Engineer: The target is an IclR family transcriptional regulator from Marmoricola endophyticus: MDRAMVLLAAVAESSATDATAQILGERTGINRATVWRILTTLEAHDMVTRDARSGQWSIGAGAVRVARAAGLDALARSARQVLSRLSLQTGETAGFAALQGSTLTYLGEVVPPDSTIASWLGHPAPLHATSTGKAYLAMLPDEEVPALVGSDPVRFNDATVTDLSALRDELGRVRERGFAECRGEYDAAVWGVASPLLDNAGRPVAVLSVWGPVGRVSPARFEALGALTQDAARSLSWR

The starting nanobody, numbered sequentially, is: EVQLVESGGGVVQPGGSLRLSCVASRITSNFFYVAWYRQTPGNQRDWLATINFNGFANYADSVKGRFTVSRDNAKNTVYLQMNSLRPEDTALYYCRDGGPHYWGQGTLVTVSS

The two are predicted to dock like this:
């Protein structure tokens, strides 16, 4: 246990050129055979990953999920007032989501009175089929997108965009507009818009969304709703 | 990494029924959405149905009313109940979750007299 934690910390502190099992062993005082066994165990749990070409170890998606869970709860709490305002202004559901592994998860939600749309709180949204997911993907380098959605994304209904080229074109439009739209790609009855919350490096850390029934949330409202989600995201970003 | 394994295929006469299973080795956020597809030789995979964690499902028109997808979250299993089977339902059947996984081996369904 203790040696595994020491090695994990050593990987986290390493640069791209000093994270081989040999160097990690020298740095930690743990013999190479033990380093290899522990790193392989940590890899099996997604805590670290190895580049097969260079033999370098780096922090894996599992460790990122642990770190984000500790910070994501605090961010969701601070977003609550913003979500309440957004829902009041729009008359629709407002949501806050962050990526855990390859799936965005709704961590905050404010639902207007008399809503008949089911709660998304604690539920993942597919990255390619929601305004939430597309807002997130649009802010990533293009080369990162296929690893998150796969070469053959899951279809939810006839409106789902599963062609990666078509998705990339849509993400280009999201970057141009500053917000993402969803026209029933996941649930034909639910349309919405979303804007990303970015860190100082310009990477998406969360998404602010508004969604509602297709009869109320239509293309005529998208520009106004998009601007409101953008404003909401900016109010959290530069605190 | 999650592995999805399809099972329950076999040979059945026209008008018969089969229930396919899609079993995950562990629960992940990606297993919240599971889709069924089928493929005949020389053709692209056809989408059949998708179910979310809450049991809400959508179906392709070609199978609506004949196929039902359901899930048992305690067993990490999604089922495809196929009724009123026709010869054109003969195919390899695959399941997928929401992640960037490759296709499995599938399970063969043959509908013949």
């Amino acid at each position: 246990m203790d040696r595994a934690m020491v090695l994990l910390a050593a990987v986290a502190e390493s640069s791209a050129t000093d994270a081989t099992a040999q160097i990690l062993g020298e740095r930690t005082g743990i013999n190479r055979a033990t380093v290899w066994r522990i790193l392989t165990t940590l890899e099996a749990h997604d805590m670290v990953t190895r580049d097969a070409r260079s033999g370098q170890w780096s922090i894996g998606a599992g460790a990122v999920r642990v770190a984000r869970a500790a910070g994501l709860d605090a961010l969701a709490r601070s977003a609550r007032q913003v979500l309440s305002r957004l829902s009041l202004q729009t008359g629709e559901t407002a949501g806050f989501a962050a990526l855990q592994g390859s799936t965005l998860t709704y961590l905050g939600e404010v639902v207007p009175p008399d809503s008949t749309i089911a709660s998304w709180l604690g539920h993942p949204a597919p990255l390619h089929a929601t305004s939430t997911g597309k807002a997130y993907l649009a802010m990533l380098p293009d080369e990162e997108v296929p690893a998150l959605v796969g070469s053959d994304p899951v279809r939810f209904n006839d409106a789902t965009v599963t062609d990666l080229s078509a998705l990339r074109d849509e993400l280009g439009r999201v970057r141009e507009r500053g917000f993402a739209e969803c026209r029933g790609e996941y649930d034909a009855a639910v349309w919405g818009v979303a804007s990303p919350l970015l860190d100082n490096a310009g990477r998406p850390v969360a998404v602010l969304s508004v969604w509602g029934p297709v009869g109320r949330v239509s293309p005529a409202r998208f520009e106004a709703l998009g601007a409101l989600t953008q404003d909401a995201a900016r109010s959290l970003s530069w605190r | 990494e999650v592995q999805l394994v399809e099972s329950g295929g076999g040979v059945v006469q026209p008008g018969g029924s089969l229930r396919l299973s899609c079993v995950a080795s562990r629960i992940t956020s990606n297993f919240f959405y599971v889709a069924w597809y089928r493929q005949t030789p020389g053709n692209q995979r056809d989408w059949l149905a998708t179910i979310n964690f809450n049991g809400f499902a959508n179906y392709a028109d070609s199978v609506k009313g004949r196929f039902t997808v359901s899930r048992d979250n305690a067993k990490n299993t999604v089922y495809l109940q196929m009724n009123s089977l026709r010869p054109e339902d003969t195919a390899l059947y695959y399941c997928r979750d929401g992640g960037p996984h490759y296709w499995g081996q599938g399970t063969l369904v043959t509908v013949s007299s």

Analyst: All structures and binding effects here are predicted from modelled interfaces, not measured.

Engineer: The binder's Y33, in CDR1, rests against target P126 and F156. Is the Y33M variant worse at binding than the start, our first template?

Analyst: Yes, it is predicted to be worse. No reliable pose emerges, but methionine may be a poor substitute for a flat ring between those residues.

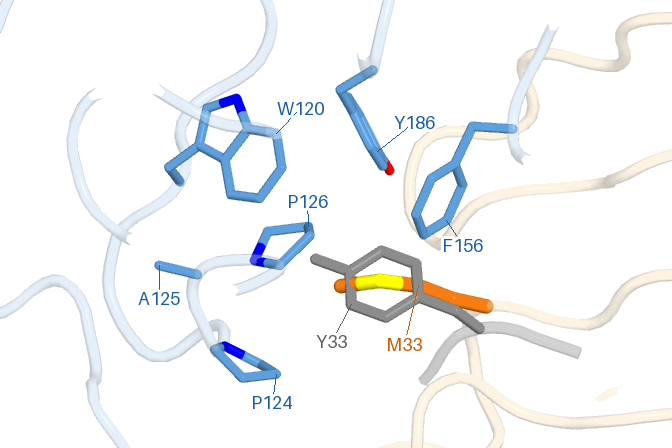
Y33M, old side chain gray and new orange, with target residues including P126, F156 and Y186 in blue. In every panel, a dashed line is a polar contact in that particular model; a bond that most other predictions lack is treated as absent in the text.

Engineer: In CDR2, T50 hydrogen-bonds to the target's R155 backbone and touches F156, while CDR3's P100 grazes target residues A147 to G150. Is T50S/P100F a tighter or looser binder than the template?

Analyst: Much looser, by prediction. The pose is uncertain, and either mutation could be responsible.

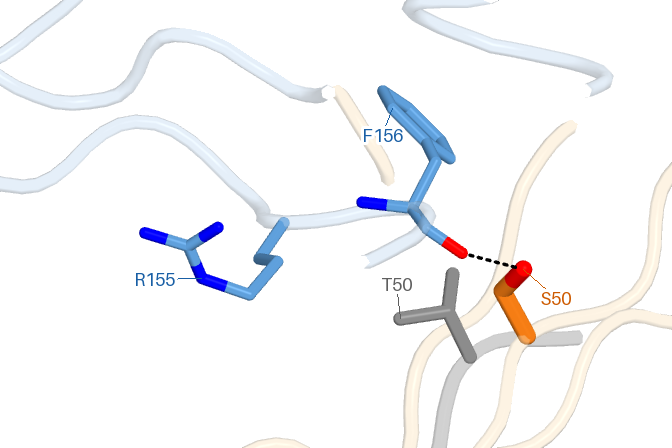
T50S with target R155 and F156.

Engineer: CDR2's N52 hydrogen-bonds to target Y186, and CDR3's H101 has no stable contact. Is N52L/H101G going to bind worse?

Analyst: No, it is expected to bind better, and becomes the template. L52 lies against target F156, while G101 makes no lasting contact. Hydrophobic packing may suit this aromatic patch better than the hydrogen bond, though the mutations' effects cannot be separated.

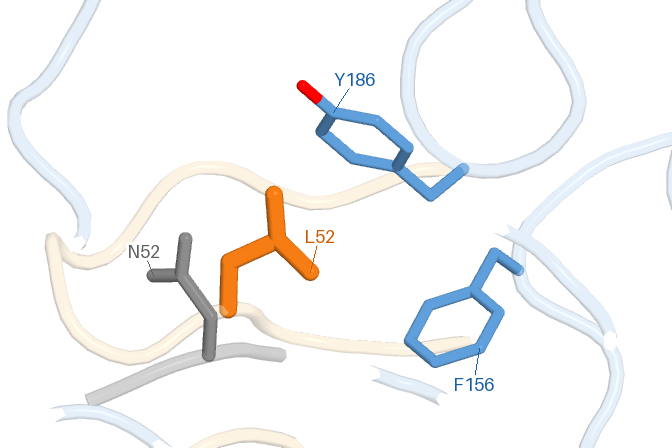
N52L with target F156 and Y186.

Engineer: CDR1's A35 brushes target V154 and R155, and binder T50 holds R155 and F156. Would you estimate that A35M/T50L strengthens, weakens or preserves binding?

Analyst: Weakens it greatly, by this estimate, leaving no dependable pose. Leucine lacks threonine's hydroxyl, and either larger side chain might crowd the target loop.

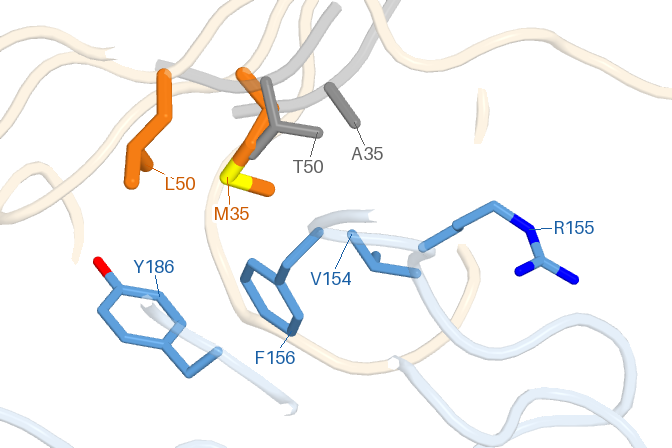
A35M/T50L with target V154, R155, F156 and Y186.

Engineer: N30, in CDR1, has no consistent partner on the target. Is N30R worse at binding?

Analyst: No, it is predicted to be better, and is kept. R30 has no consistent partner in this variant either, but the pose shifts and binder L52 gains contact with target Y186. The benefit may be indirect.

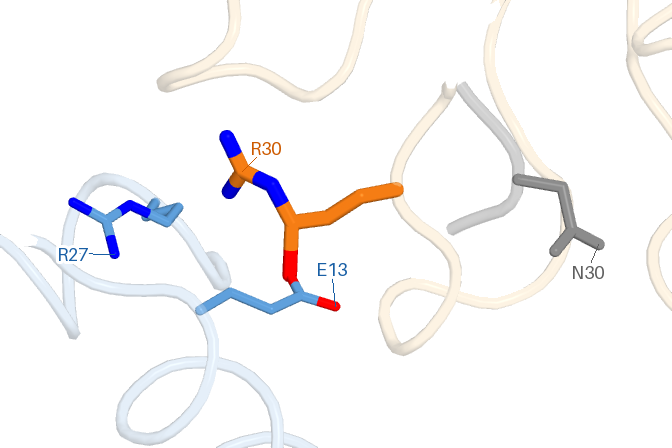
N30R with target E13 and R27, the old binder overlaid on the new pose.

Engineer: T50V changes only the binder threonine that meets the target's R155 backbone and F156. Tighter or looser?

Analyst: Far looser in the prediction, with no trustworthy pose. Valine has nearly the same shape but a methyl for the hydroxyl, suggesting that the hydrogen bond matters. The earlier serine keeps a hydroxyl, so that loss may reflect its missing methyl or the accompanying P100F.

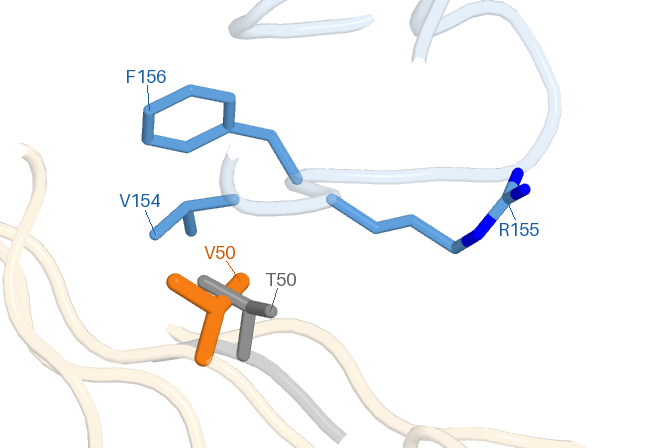
T50V with target V154, R155 and F156.

Engineer: G99, in CDR3, makes no lasting target contact. Is G99I going to bind worse?

Analyst: No, better, as modelled, so it joins the template. I99 makes no lasting contact either, leaving the gain unexplained.

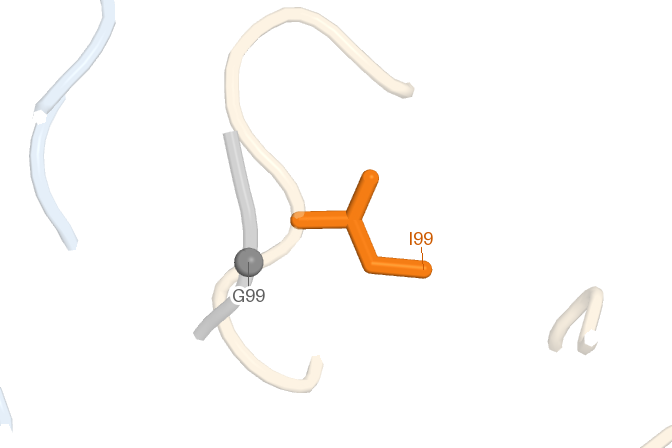
G99I, the old binder overlaid on the new pose, with no target residue near enough to draw.

Engineer: Binder Y33 now touches target P126, V154 and F156, and CDR2's N54 skims target D187. Does Y33M/N54S strengthen, weaken or preserve binding?

Analyst: Weakens it greatly, by this estimate. M33 reaches target P126, F156 and Y186, while S54 has no stable contact. Binder P100 gains target L148, but binder W103 loses its packing against target D152. Since Y33M also loses alone, the missing ring is the likelier cause.

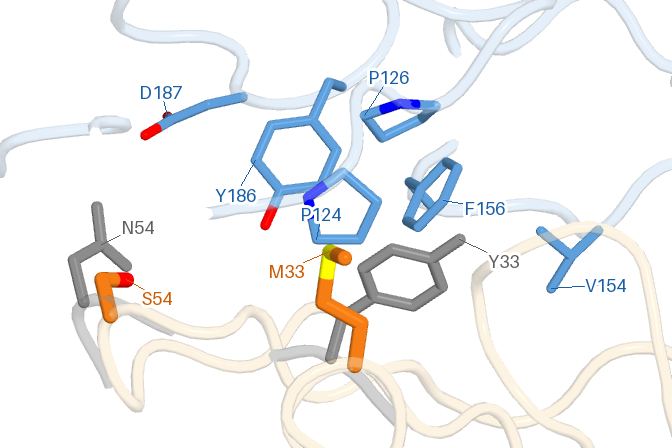
Y33M/N54S with target residues including P126, F156, Y186 and D187.

Engineer: CDR2's N58 hydrogen-bonds to the target's F156 backbone and touches N157. CDR3's G98 grazes target V154, and binder R30 has no regular partner. Is R30P/N58P/G98F worse at binding?

Analyst: Yes, it is predicted to be far worse, and cannot be placed reliably. Proline removes the asparagine amide and restricts the backbone, but any of the three mutations could contribute.

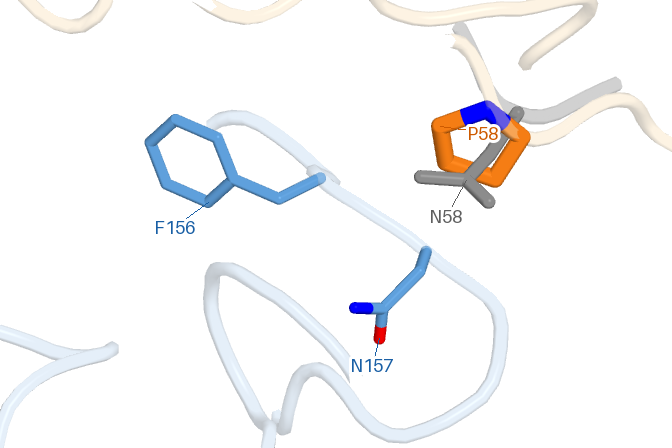
N58P with target F156 and N157.

Engineer: CDR1's S29 and CDR2's F56 lack stable contacts, and binder N54 only skims target D187. Is S29Y/N54S/F56S tighter or looser?

Analyst: Tighter, by prediction, and all three carry forward. None of the new residues engages the target consistently, and binder N58 loses its bond to the target's F156 backbone, so the contacts do not explain the improvement.

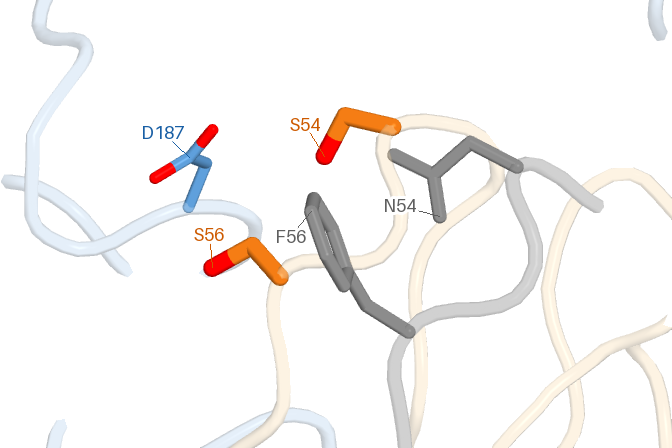
N54S/F56S with target D187.

Engineer: Binder Y33 now sits among target P126, V154, F156 and Y186. Is Y33L going to bind worse?

Analyst: Yes, much worse, as computed. L33 keeps target F156 and Y186 but loses P126 and V154. Binder I99 reaches target P124 and P126, and binder N58 regains its hydrogen bond, without making up the loss. Like methionine, leucine seems unable to replace tyrosine's broad ring.

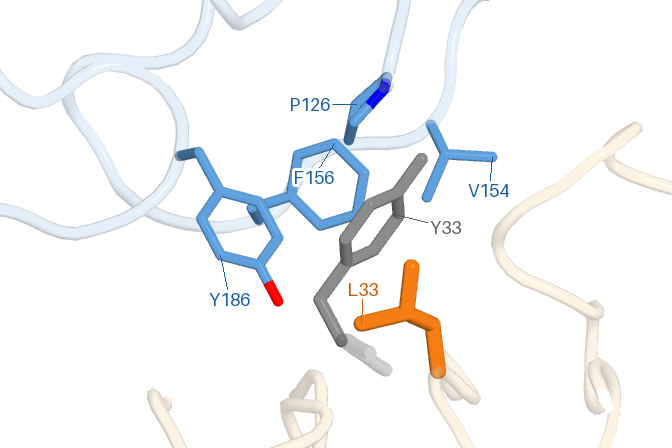
Y33L with target P126, V154, F156 and Y186.

Engineer: Binder L52 lies against target Y186 and D187. What is your estimate for L52E: stronger, weaker or unchanged binding?

Analyst: Far weaker, by this estimate. E52 still touches target Y186 but brings a negative charge near D187. Repulsion and the loss of a hydrophobic side chain probably outweigh binder F53's new contacts with target S119 and W120 and binder N58's restored hydrogen bond.

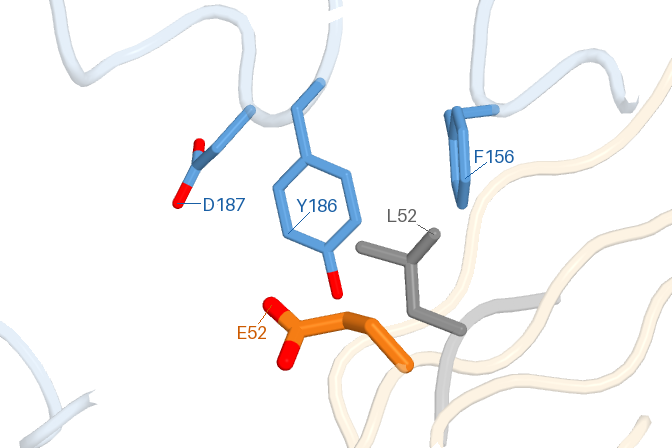
L52E with target F156, Y186 and D187.

Engineer: F31, in CDR1, has no persistent target contact. Is F31L worse at binding than the template?

Analyst: No, it is predicted to be better, and is kept. L31 has no persistent contact either, and binder F32 loses target W120. Framework D61 no longer sits close to target D158, which might ease repulsion, though the same relief does not rescue L52E.

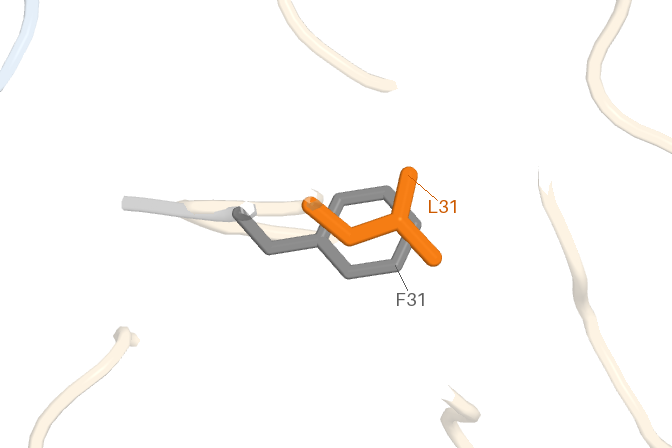
F31L, with no target residue near enough to draw.

Engineer: CDR1's I27 touches V6 in a target helix. Is I27Y tighter or looser?

Analyst: Neither; predicted affinity is about the same, so the template keeps I27. Y27 has no stable contact, suggesting that touching target V6 contributes little.

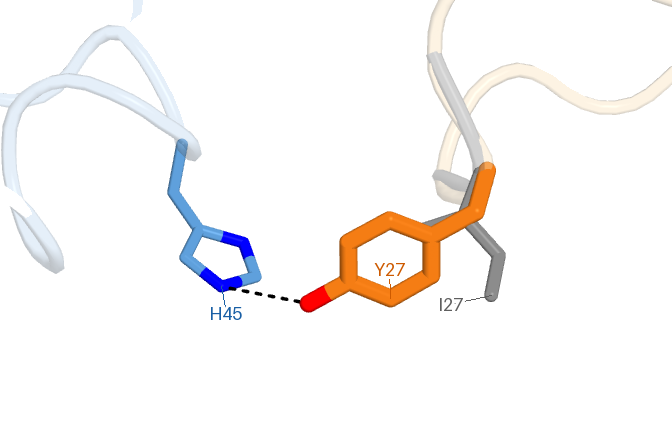
I27Y with target H45, the old binder overlaid on the new pose.

Engineer: Which design comes out best overall?

Analyst: The one carrying S29Y/N30R/F31L/N52L/N54S/F56S/G99I/H101G, with a confidently modelled interface and far better predicted binding than the start: EVQLVESGGGVVQPGGSLRLSCVASRITYRLFYVAWYRQTPGNQRDWLATILFSGSANYADSVKGRFTVSRDNAKNTVYLQMNSLRPEDTALYYCRDGIPGYWGQGTLVTVSS

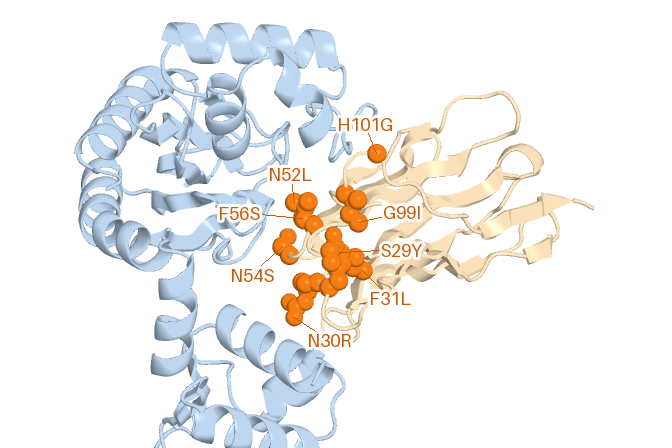
The final complex, target pale blue and binder pale orange, with side chains changed from the start as orange spheres.

Engineer: What does this target want from a binder?

Analyst: The predictions favor backbone hydrogen bonds to its loop around R155, with aromatic and hydrophobic packing alongside. Binder Y37, W47 and T50 bond to the target's R155 backbone, and binder R96 to that of D152, although only T50 is varied here.

On the binder, they favor small, hydroxyl-bearing threonine at 50, tyrosine at 33 against target P126, F156 and Y186, and leucine at 52 against the same aromatic pair. They also favor L31 and I99, neither in stable contact, and R30, which in the final model forms a salt bridge with target E13 while lying near the like-charged target R27.

They argue against aliphatic replacements at 33, purely hydrophobic side chains at 50, and a negative charge at 52 beside target D187.